Tuning a nanobody against a Streptococcus iniae DUF1398 protein

The target, a DUF1398 domain-containing protein: MFTKDAIITAQEAFGGKNFPQLVKAFIQMGVVSNRLSILDGQASYQAKDGQTISLPTVKVEVVADQIDRQAFLKNLKRHQAGDSDFLAFCKDCAQAGVAYWQVDLVGKTCCYFSKDGRQIYEEAIPV

The starting nanobody: QVQLVESGGGLVQTGDSLRLSCAASGRSISDYDLGWFRQAPGKERELVAAINWSGGSTYYADFAKGRFTISRDNAKNMLYLRMSSLKPEDTAVYYCAALYSWRRSPFPGVYAYWGQGTQVTVSS

Structure prediction before any mutation:
């Protein structure tokens, strides 16, 4: 049940369309968290039994050393409103010093981090 | 699901140009951000260039900037990579890949669909 094909199938079915159903599908597979690192170019999914699946995503070569939280929040709001696409959002994150973010499917949060692991922002996921 | 097939690879000399093509079928590429990746023997697969669903935004790895151009033709269901000023270090299998384009959430964009690859070999 926890497989690359199952993850891809759920994301294509629900990913941009029905986020609550995507979360439900991941929980039913046993996924507890997802991490997307634009610094590493990897999206990883962690199951409650400790198994991990990783898939390639957008990779940027440079994430800014200086954190610009105000710019990040402005760009996040733009993206959530549908006014920027995923590639644009990844580039905006890099410029603002955000290297990765992690969805906690149990706690229903998304946290955004600098390349050295400092938490920049946390929000509730829309479930 | 989208199926992807690369073509246009081959053996060329340092300084040559080459155009790679990626033909898509099964679904329109207009729903996808697209990318070219490459993998040299013994190395990890690396992103070469990316282009968003509309073609309005692109990204290039540093080694590709100024030498490579990514483009797409949504009407023909095609992705392209024009490579110029080729160097021996550009020798690799080149893959096209598709990522479903999410516009409202950073969670998660992944390159889910891949072609089988086309070999590019650049001799000195």
């Amino acid at each position: 049940m926890f497989t690359k094909d199952a993850i891809i199938t759920a994301q294509e079915a629900f990913g941009g369309k029905n986020f609550p159903q995507l979360v439900k599908a991941f929980i039913q597979m046993g996924v507890v968290s997802n991490r997307l690192s634009i610094l590493d170019g990897q999206a990883s999914y962690q199951a409650k039994d400790g198994q991990t699946i990783s898939l390639p995503t957008v990779k940027v070569e440079v994430v800014a050393d200086q954190i610009d939280r105000q710019a990040f929040l402005k760009n996040l709001k733009r993206h959530q409103a549908g006014d920027s696409d995923f590639l644009a959002f990844c580039k905006d994150c890099a410029q603002a010093g955000v290297a990765y973010w992690q969805v906690d499917l149990v706690g229903k949060t998304c946290c955004y981090f600098s390349k050295d692991g400092r938490q920049i922002y946390e929000e509730a996921i829309p479930v | 699901q989208v199926q992807l097939v690369e073509s246009g690879g081959g053996l060329v000399q340092t300084g040559d140009s080459l155009r790679l093509s990626c033909a898509a079928s099964g679904r329109s590429i207009s729903d996808y951000d697209l990318g070219w990746f490459r993998q040299a023997p013994g190395k990890e697969r690396e992103l070469v260039a990316a282009i968003n669903w509309s073609g309005g935004s692109t990204y290039y790895a540093d080694f590709a900037k100024g030498r490579f151009t990514i483009s797409r033709d949504n009407a023909k269901n095609m992705l392209y990579l024009r490579m110029s000023s080729l160097k021996p270090e550009d020798t690799a299998v080149y893959y096209c890949a598709a990522l479903y384009s999410w516009r409202r959430s950073p969670f998660p964009g992944v390159y889910a669909y891949w072609g089988q690859g086309t070999q590019v070999t650049v001799s000195s």

The site combines a hydrophobic patch around target F19, L22 and F26, exposed backbone at target P56 and T57, and the acidic target residues E12 and D85. The nanobody's CDR3 loop supplies most contacts, supported by CDR1 and CDR2.

Every structure and binding outcome here is computed, not measured. Numbering runs sequentially along each chain rather than following an antibody scheme, and residues belong to the nanobody unless marked as the target's. Each design is compared with the parent sequence, the best so far.

1. What's the likely effect of Y111V? Result: a predicted loss in binding. In CDR3, Y111 pairs its backbone with target P56 and rests against target T57. With valine there is no reliable predicted complex, so we can only infer that the ring helps seat this stretch. Tyrosine stays.

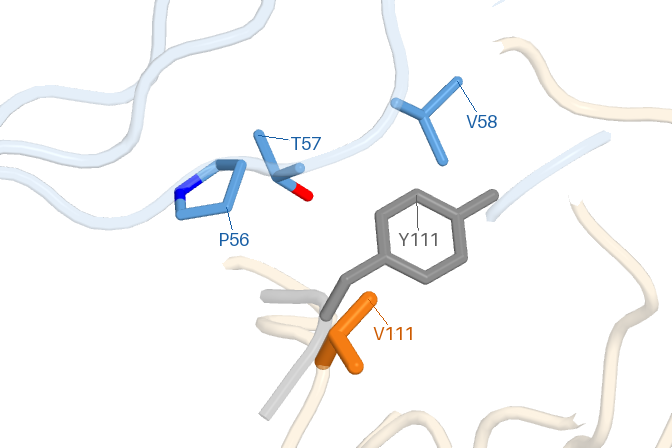
Y111V beside target P56, T57 and V58, with the old side chain gray, the new one orange and target residues blue. Only one of the repeated predictions is pictured each time, with dashes for its possible hydrogen bonds; the text follows the consensus of the predictions, so the two can differ.

2. What is the expected affinity change for W102Y? Result: a predicted increase. This CDR3 tryptophan lies against target Q11, G15, G16 and L22. Tyrosine covers less surface but hydrogen-bonds to both the side chain and backbone of target Q11, suggesting that a polar ring suits this spot. W102Y joins the parent sequence.

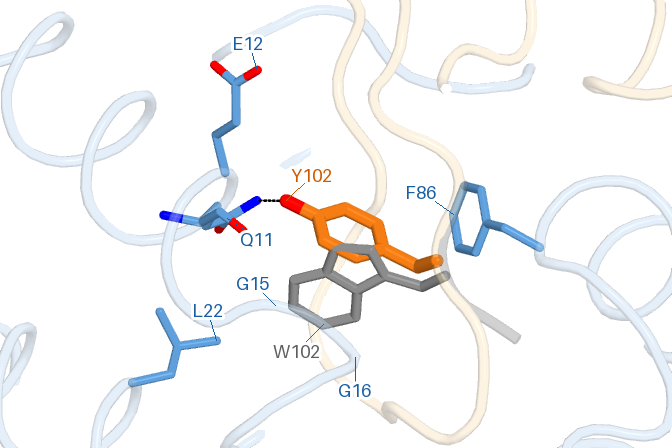
W102Y with target Q11, G15, G16 and L22.

3. Is V110I a favourable change? Result: predicted to be neutral. Both side chains touch target L55 from CDR3, and isoleucine's extra carbon finds no new partner. Valine stays.

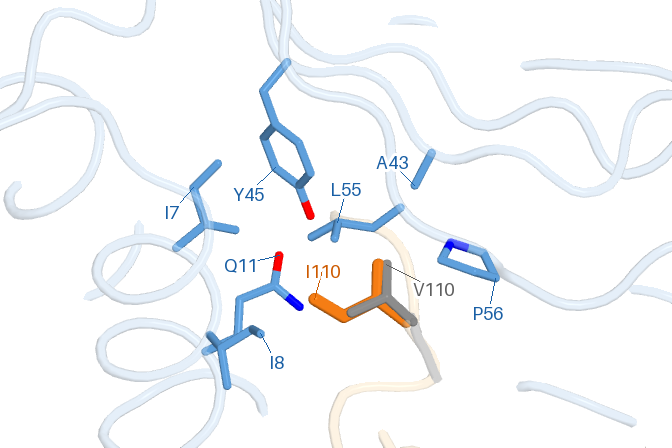
V110I with target I8, Y45 and L55.

4. Does G109I leave predicted binding unchanged? Result: no, modelled binding goes down. Isoleucine keeps this CDR3 glycine's backbone hydrogen bond to target T57 and reaches target F86. Among other shifts, however, Y32 loses its bond to target E12 and F107 leaves target F26. The branched side chain may displace the loop, and glycine is retained.

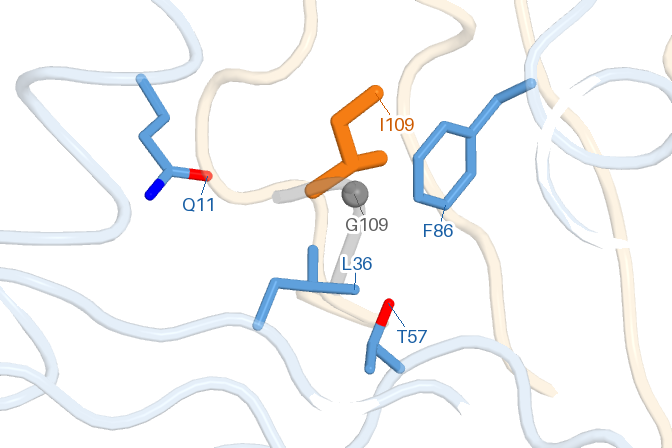
G109I with target L36, T57 and F86.

5. Can we make Y32F and expect to keep binding? Result: yes, predicted binding holds about steady. Removing this CDR1 hydroxyl removes a hydrogen bond to target E12. That bond seems dispensable, perhaps because R27 and Y113 also engage the same glutamate. The parent sequence is unchanged.

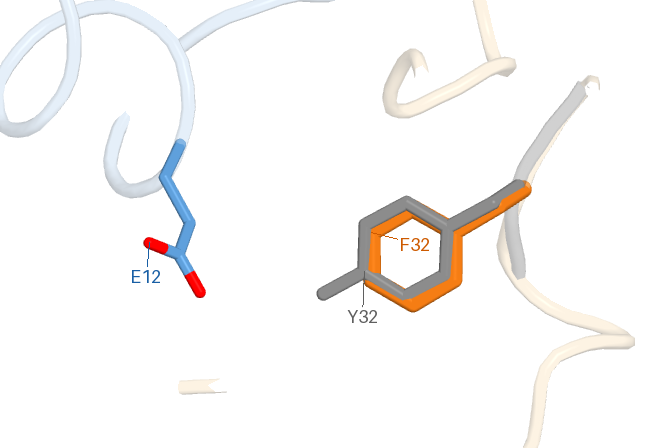
Y32F with target E12.

6. Does R104G help, hurt or make no difference? Result: no real difference is predicted. This CDR3 arginine hydrogen-bonds to the backbone of target A81. Glycine instead bonds to the backbone of target H79, while R103 gains a bond to target G82, which may compensate. Arginine stays.

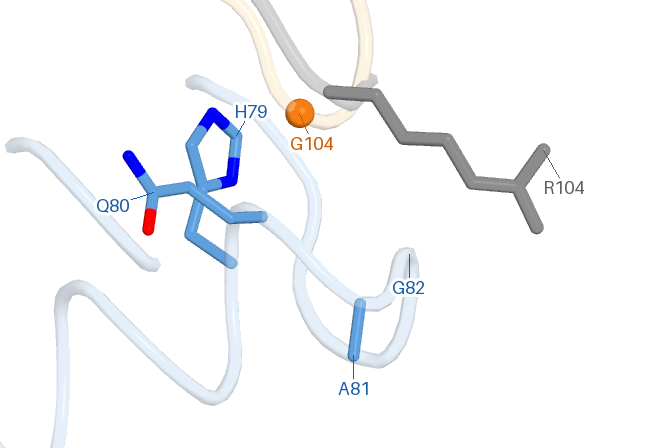
R104G with target H79, Q80, A81 and G82.

7. What's the likely effect of R27I? Result: a predicted drop in binding. R27 in CDR1 forms a salt bridge with target E12, whereas isoleucine makes no lasting contact. Losing the charge pair is the simplest explanation, and the replacement is set aside.

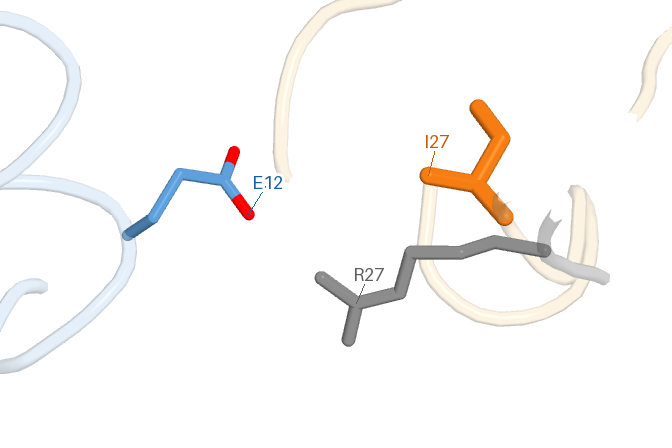
R27I with target E12.

8. What affinity change is expected for G109W? Result: a large predicted decrease. Tryptophan keeps the bond to target T57 and adds contacts with target G15, G16 and F86. Meanwhile, Y102 loses its packing and a hydrogen bond at target Q11, and Y32 lets go of target E12. The bulky ring probably intrudes on Y102's space. Glycine stays.

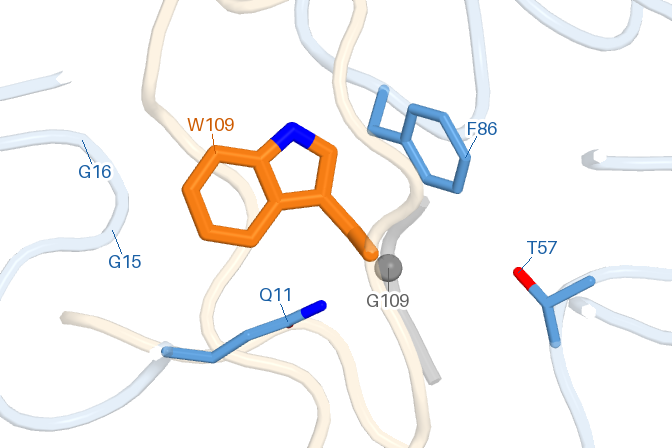
G109W with target Q11, G15, G16 and F86.

9. Would Y100V be favourable for binding? Result: yes, it is predicted to be. This CDR3 tyrosine leans on target E12. Valine touches both target Q11 and E12, and Y113 gains contact with target I8. A compact side chain may let the loop settle better, even though Y102 loses some of its hold on target Q11. Y100V is carried forward.

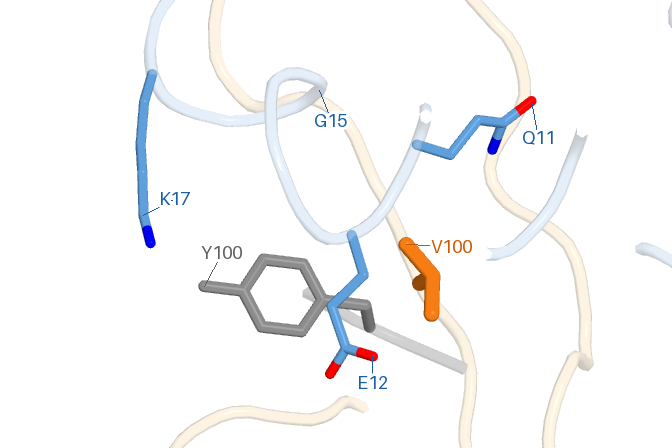
Y100V with target Q11, E12, G15 and K17.

10. Does I51L leave predicted binding unchanged? Result: no, computed binding falls. Either residue only grazes target L87 from CDR2. Y59 loses contact with target K59, but the contacts offer no clear explanation. Isoleucine stays.

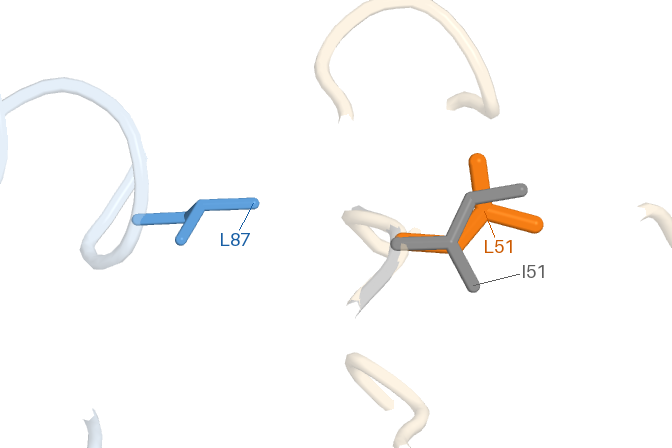
I51L with target L87.

11. Can we make P108F and expect to keep binding? Result: yes, binding is predicted to improve. This CDR3 proline sits against target N34 and Y45. Phenylalanine keeps the backbone bond to target Q11 and the contact with target N34, and extends to target F19, L22, F26 and V103. Filling that hydrophobic pocket plausibly explains the gain. P108F enters the parent sequence.

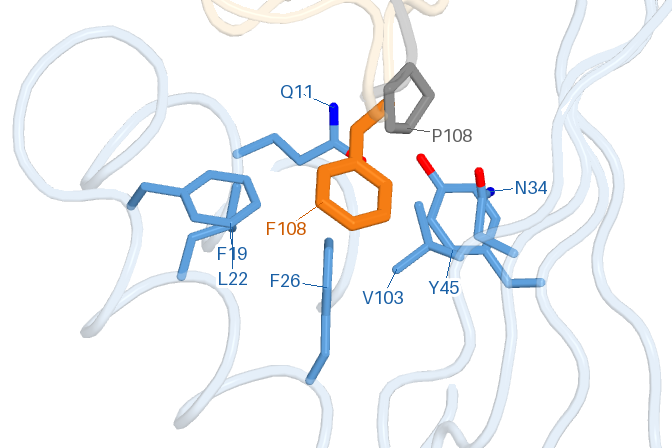
P108F with target F19, L22, F26, N34 and V103.

12. Does L99W help, hurt or make no difference? Result: it hurts predicted binding badly. L99 in CDR3 rests on target F86, and tryptophan also reaches target T57 and V58. Backbone bonds shift along the loop: V100 and Y102 gain them, while S105 loses its bond to target H79. The ring may force a poorer overall fit, and leucine is kept.

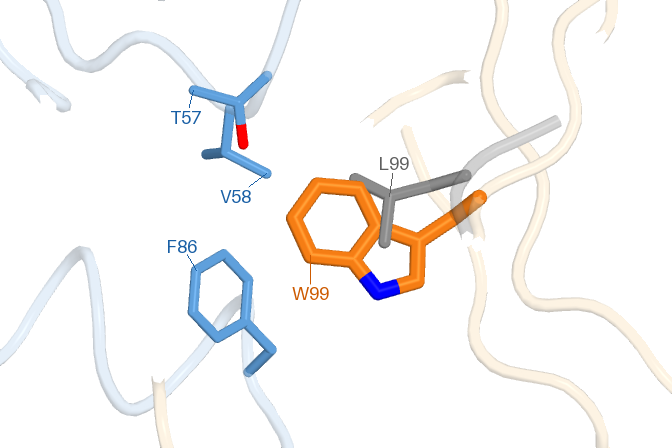
L99W with target T57, V58 and F86.

13. What's the likely effect of G109E? Result: a predicted gain in binding. Glutamate keeps the bond to target T57 and touches target F86. Elsewhere, S57 bonds to target D85, Y102 bonds to target Q11, and framework F37 meets target P56. Isoleucine and tryptophan also reach target F86, so that contact alone cannot be the reason. A flexible, slimmer chain may fit more easily, though the parent sequence has also changed since those designs. G109E is adopted.

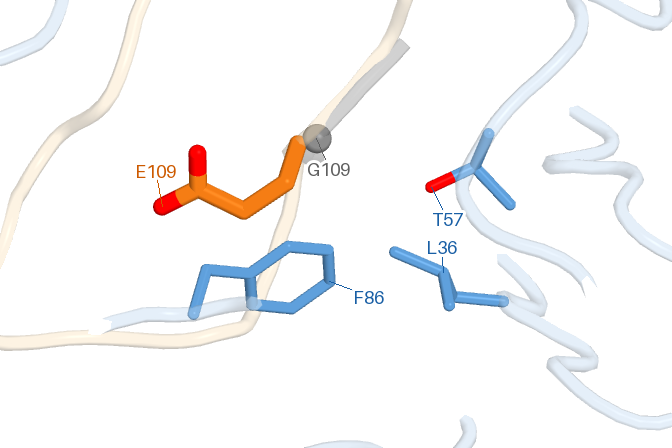
G109E with target L36, T57 and F86.

14. What is the expected affinity change for S57L? Result: a predicted decrease. This CDR2 serine hydrogen-bonds to target D85. Leucine trades that bond for packing against target L87, A88 and K91, and D33 ends up near target D85. The lost bond and repulsion between the acids may outweigh the packing. Serine stays.

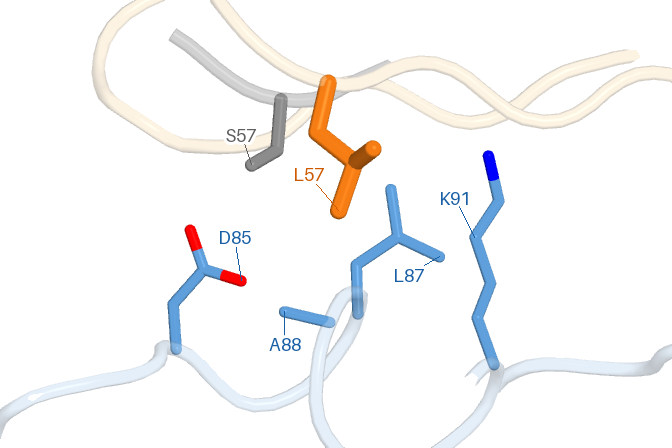
S57L with target D85, L87, A88 and K91.

15. Is R103Y a favourable replacement? Result: no, it is predicted to be unfavourable. This CDR3 arginine only brushes target H79, G82 and S84. Tyrosine settles against target G82, but Y102 loses its bond to target Q11 and F107 leaves target P126. The cost may lie in those knock-on shifts. Arginine remains.

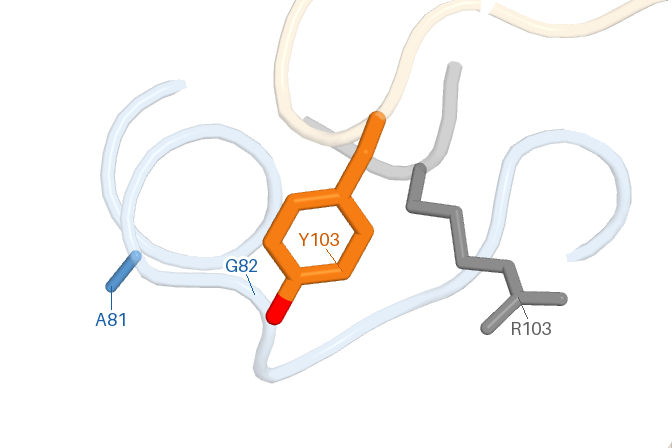
R103Y with target A81 and G82.

16. Does R104G leave predicted binding unchanged in the current parent sequence? Result: no, modelled binding drops. Arginine now lies against target Q80 and G82, while glycine scarcely reaches the target and lacks the backbone bond seen in design 6. The bonds from S57 to target D85 and from Y102 to target Q11 also disappear. A replacement's effect evidently depends on the surrounding loop. Arginine stays.

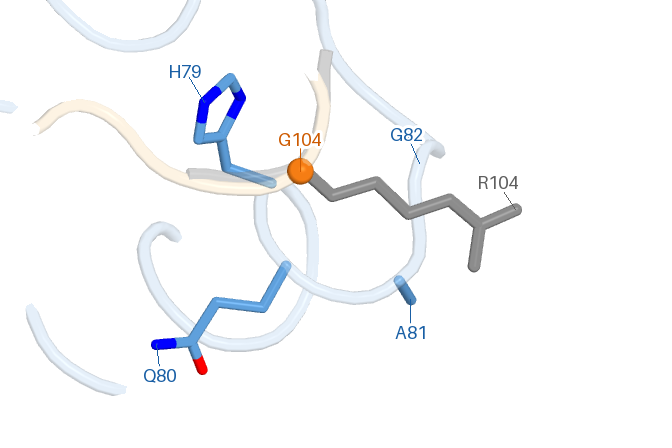
R104G with target H79, Q80, A81 and G82.

The best design, Y100V+W102Y+P108F+G109E, has a confidently modelled interface and is predicted to bind far better than the start: QVQLVESGGGLVQTGDSLRLSCAASGRSISDYDLGWFRQAPGKERELVAAINWSGGSTYYADFAKGRFTISRDNAKNMLYLRMSSLKPEDTAVYYCAALVSYRRSPFFEVYAYWGQGTQVTVSS

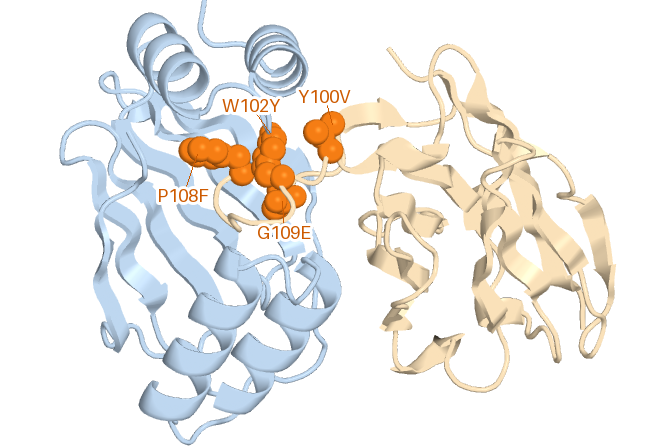
The final complex, with the target pale blue, the nanobody pale orange and the side chains changed by Y100V+W102Y+P108F+G109E as orange spheres.

What does this target want? The predictions favour a CDR3 that covers its hydrophobic surface, with F108 among target F19, L22 and F26, and P106 and F107 alongside. They favour a polar aromatic at 102 for target Q11, a compact residue at 100, and tyrosine over valine at 111, where the backbone pairs with target P56. At 109, flexible glutamate does well in the final loop.

Around that core, the predictions favour a positive charge at 27 for target E12, a small hydrogen-bonding residue at 57 for target D85, and keeping I51, R103 and R104. Positions 32 and 110 tolerate the conservative replacements tried. Above all, the predictions argue against tryptophan at 99 or 109, where extra contacts come with shifts elsewhere in the loop and much weaker predicted binding.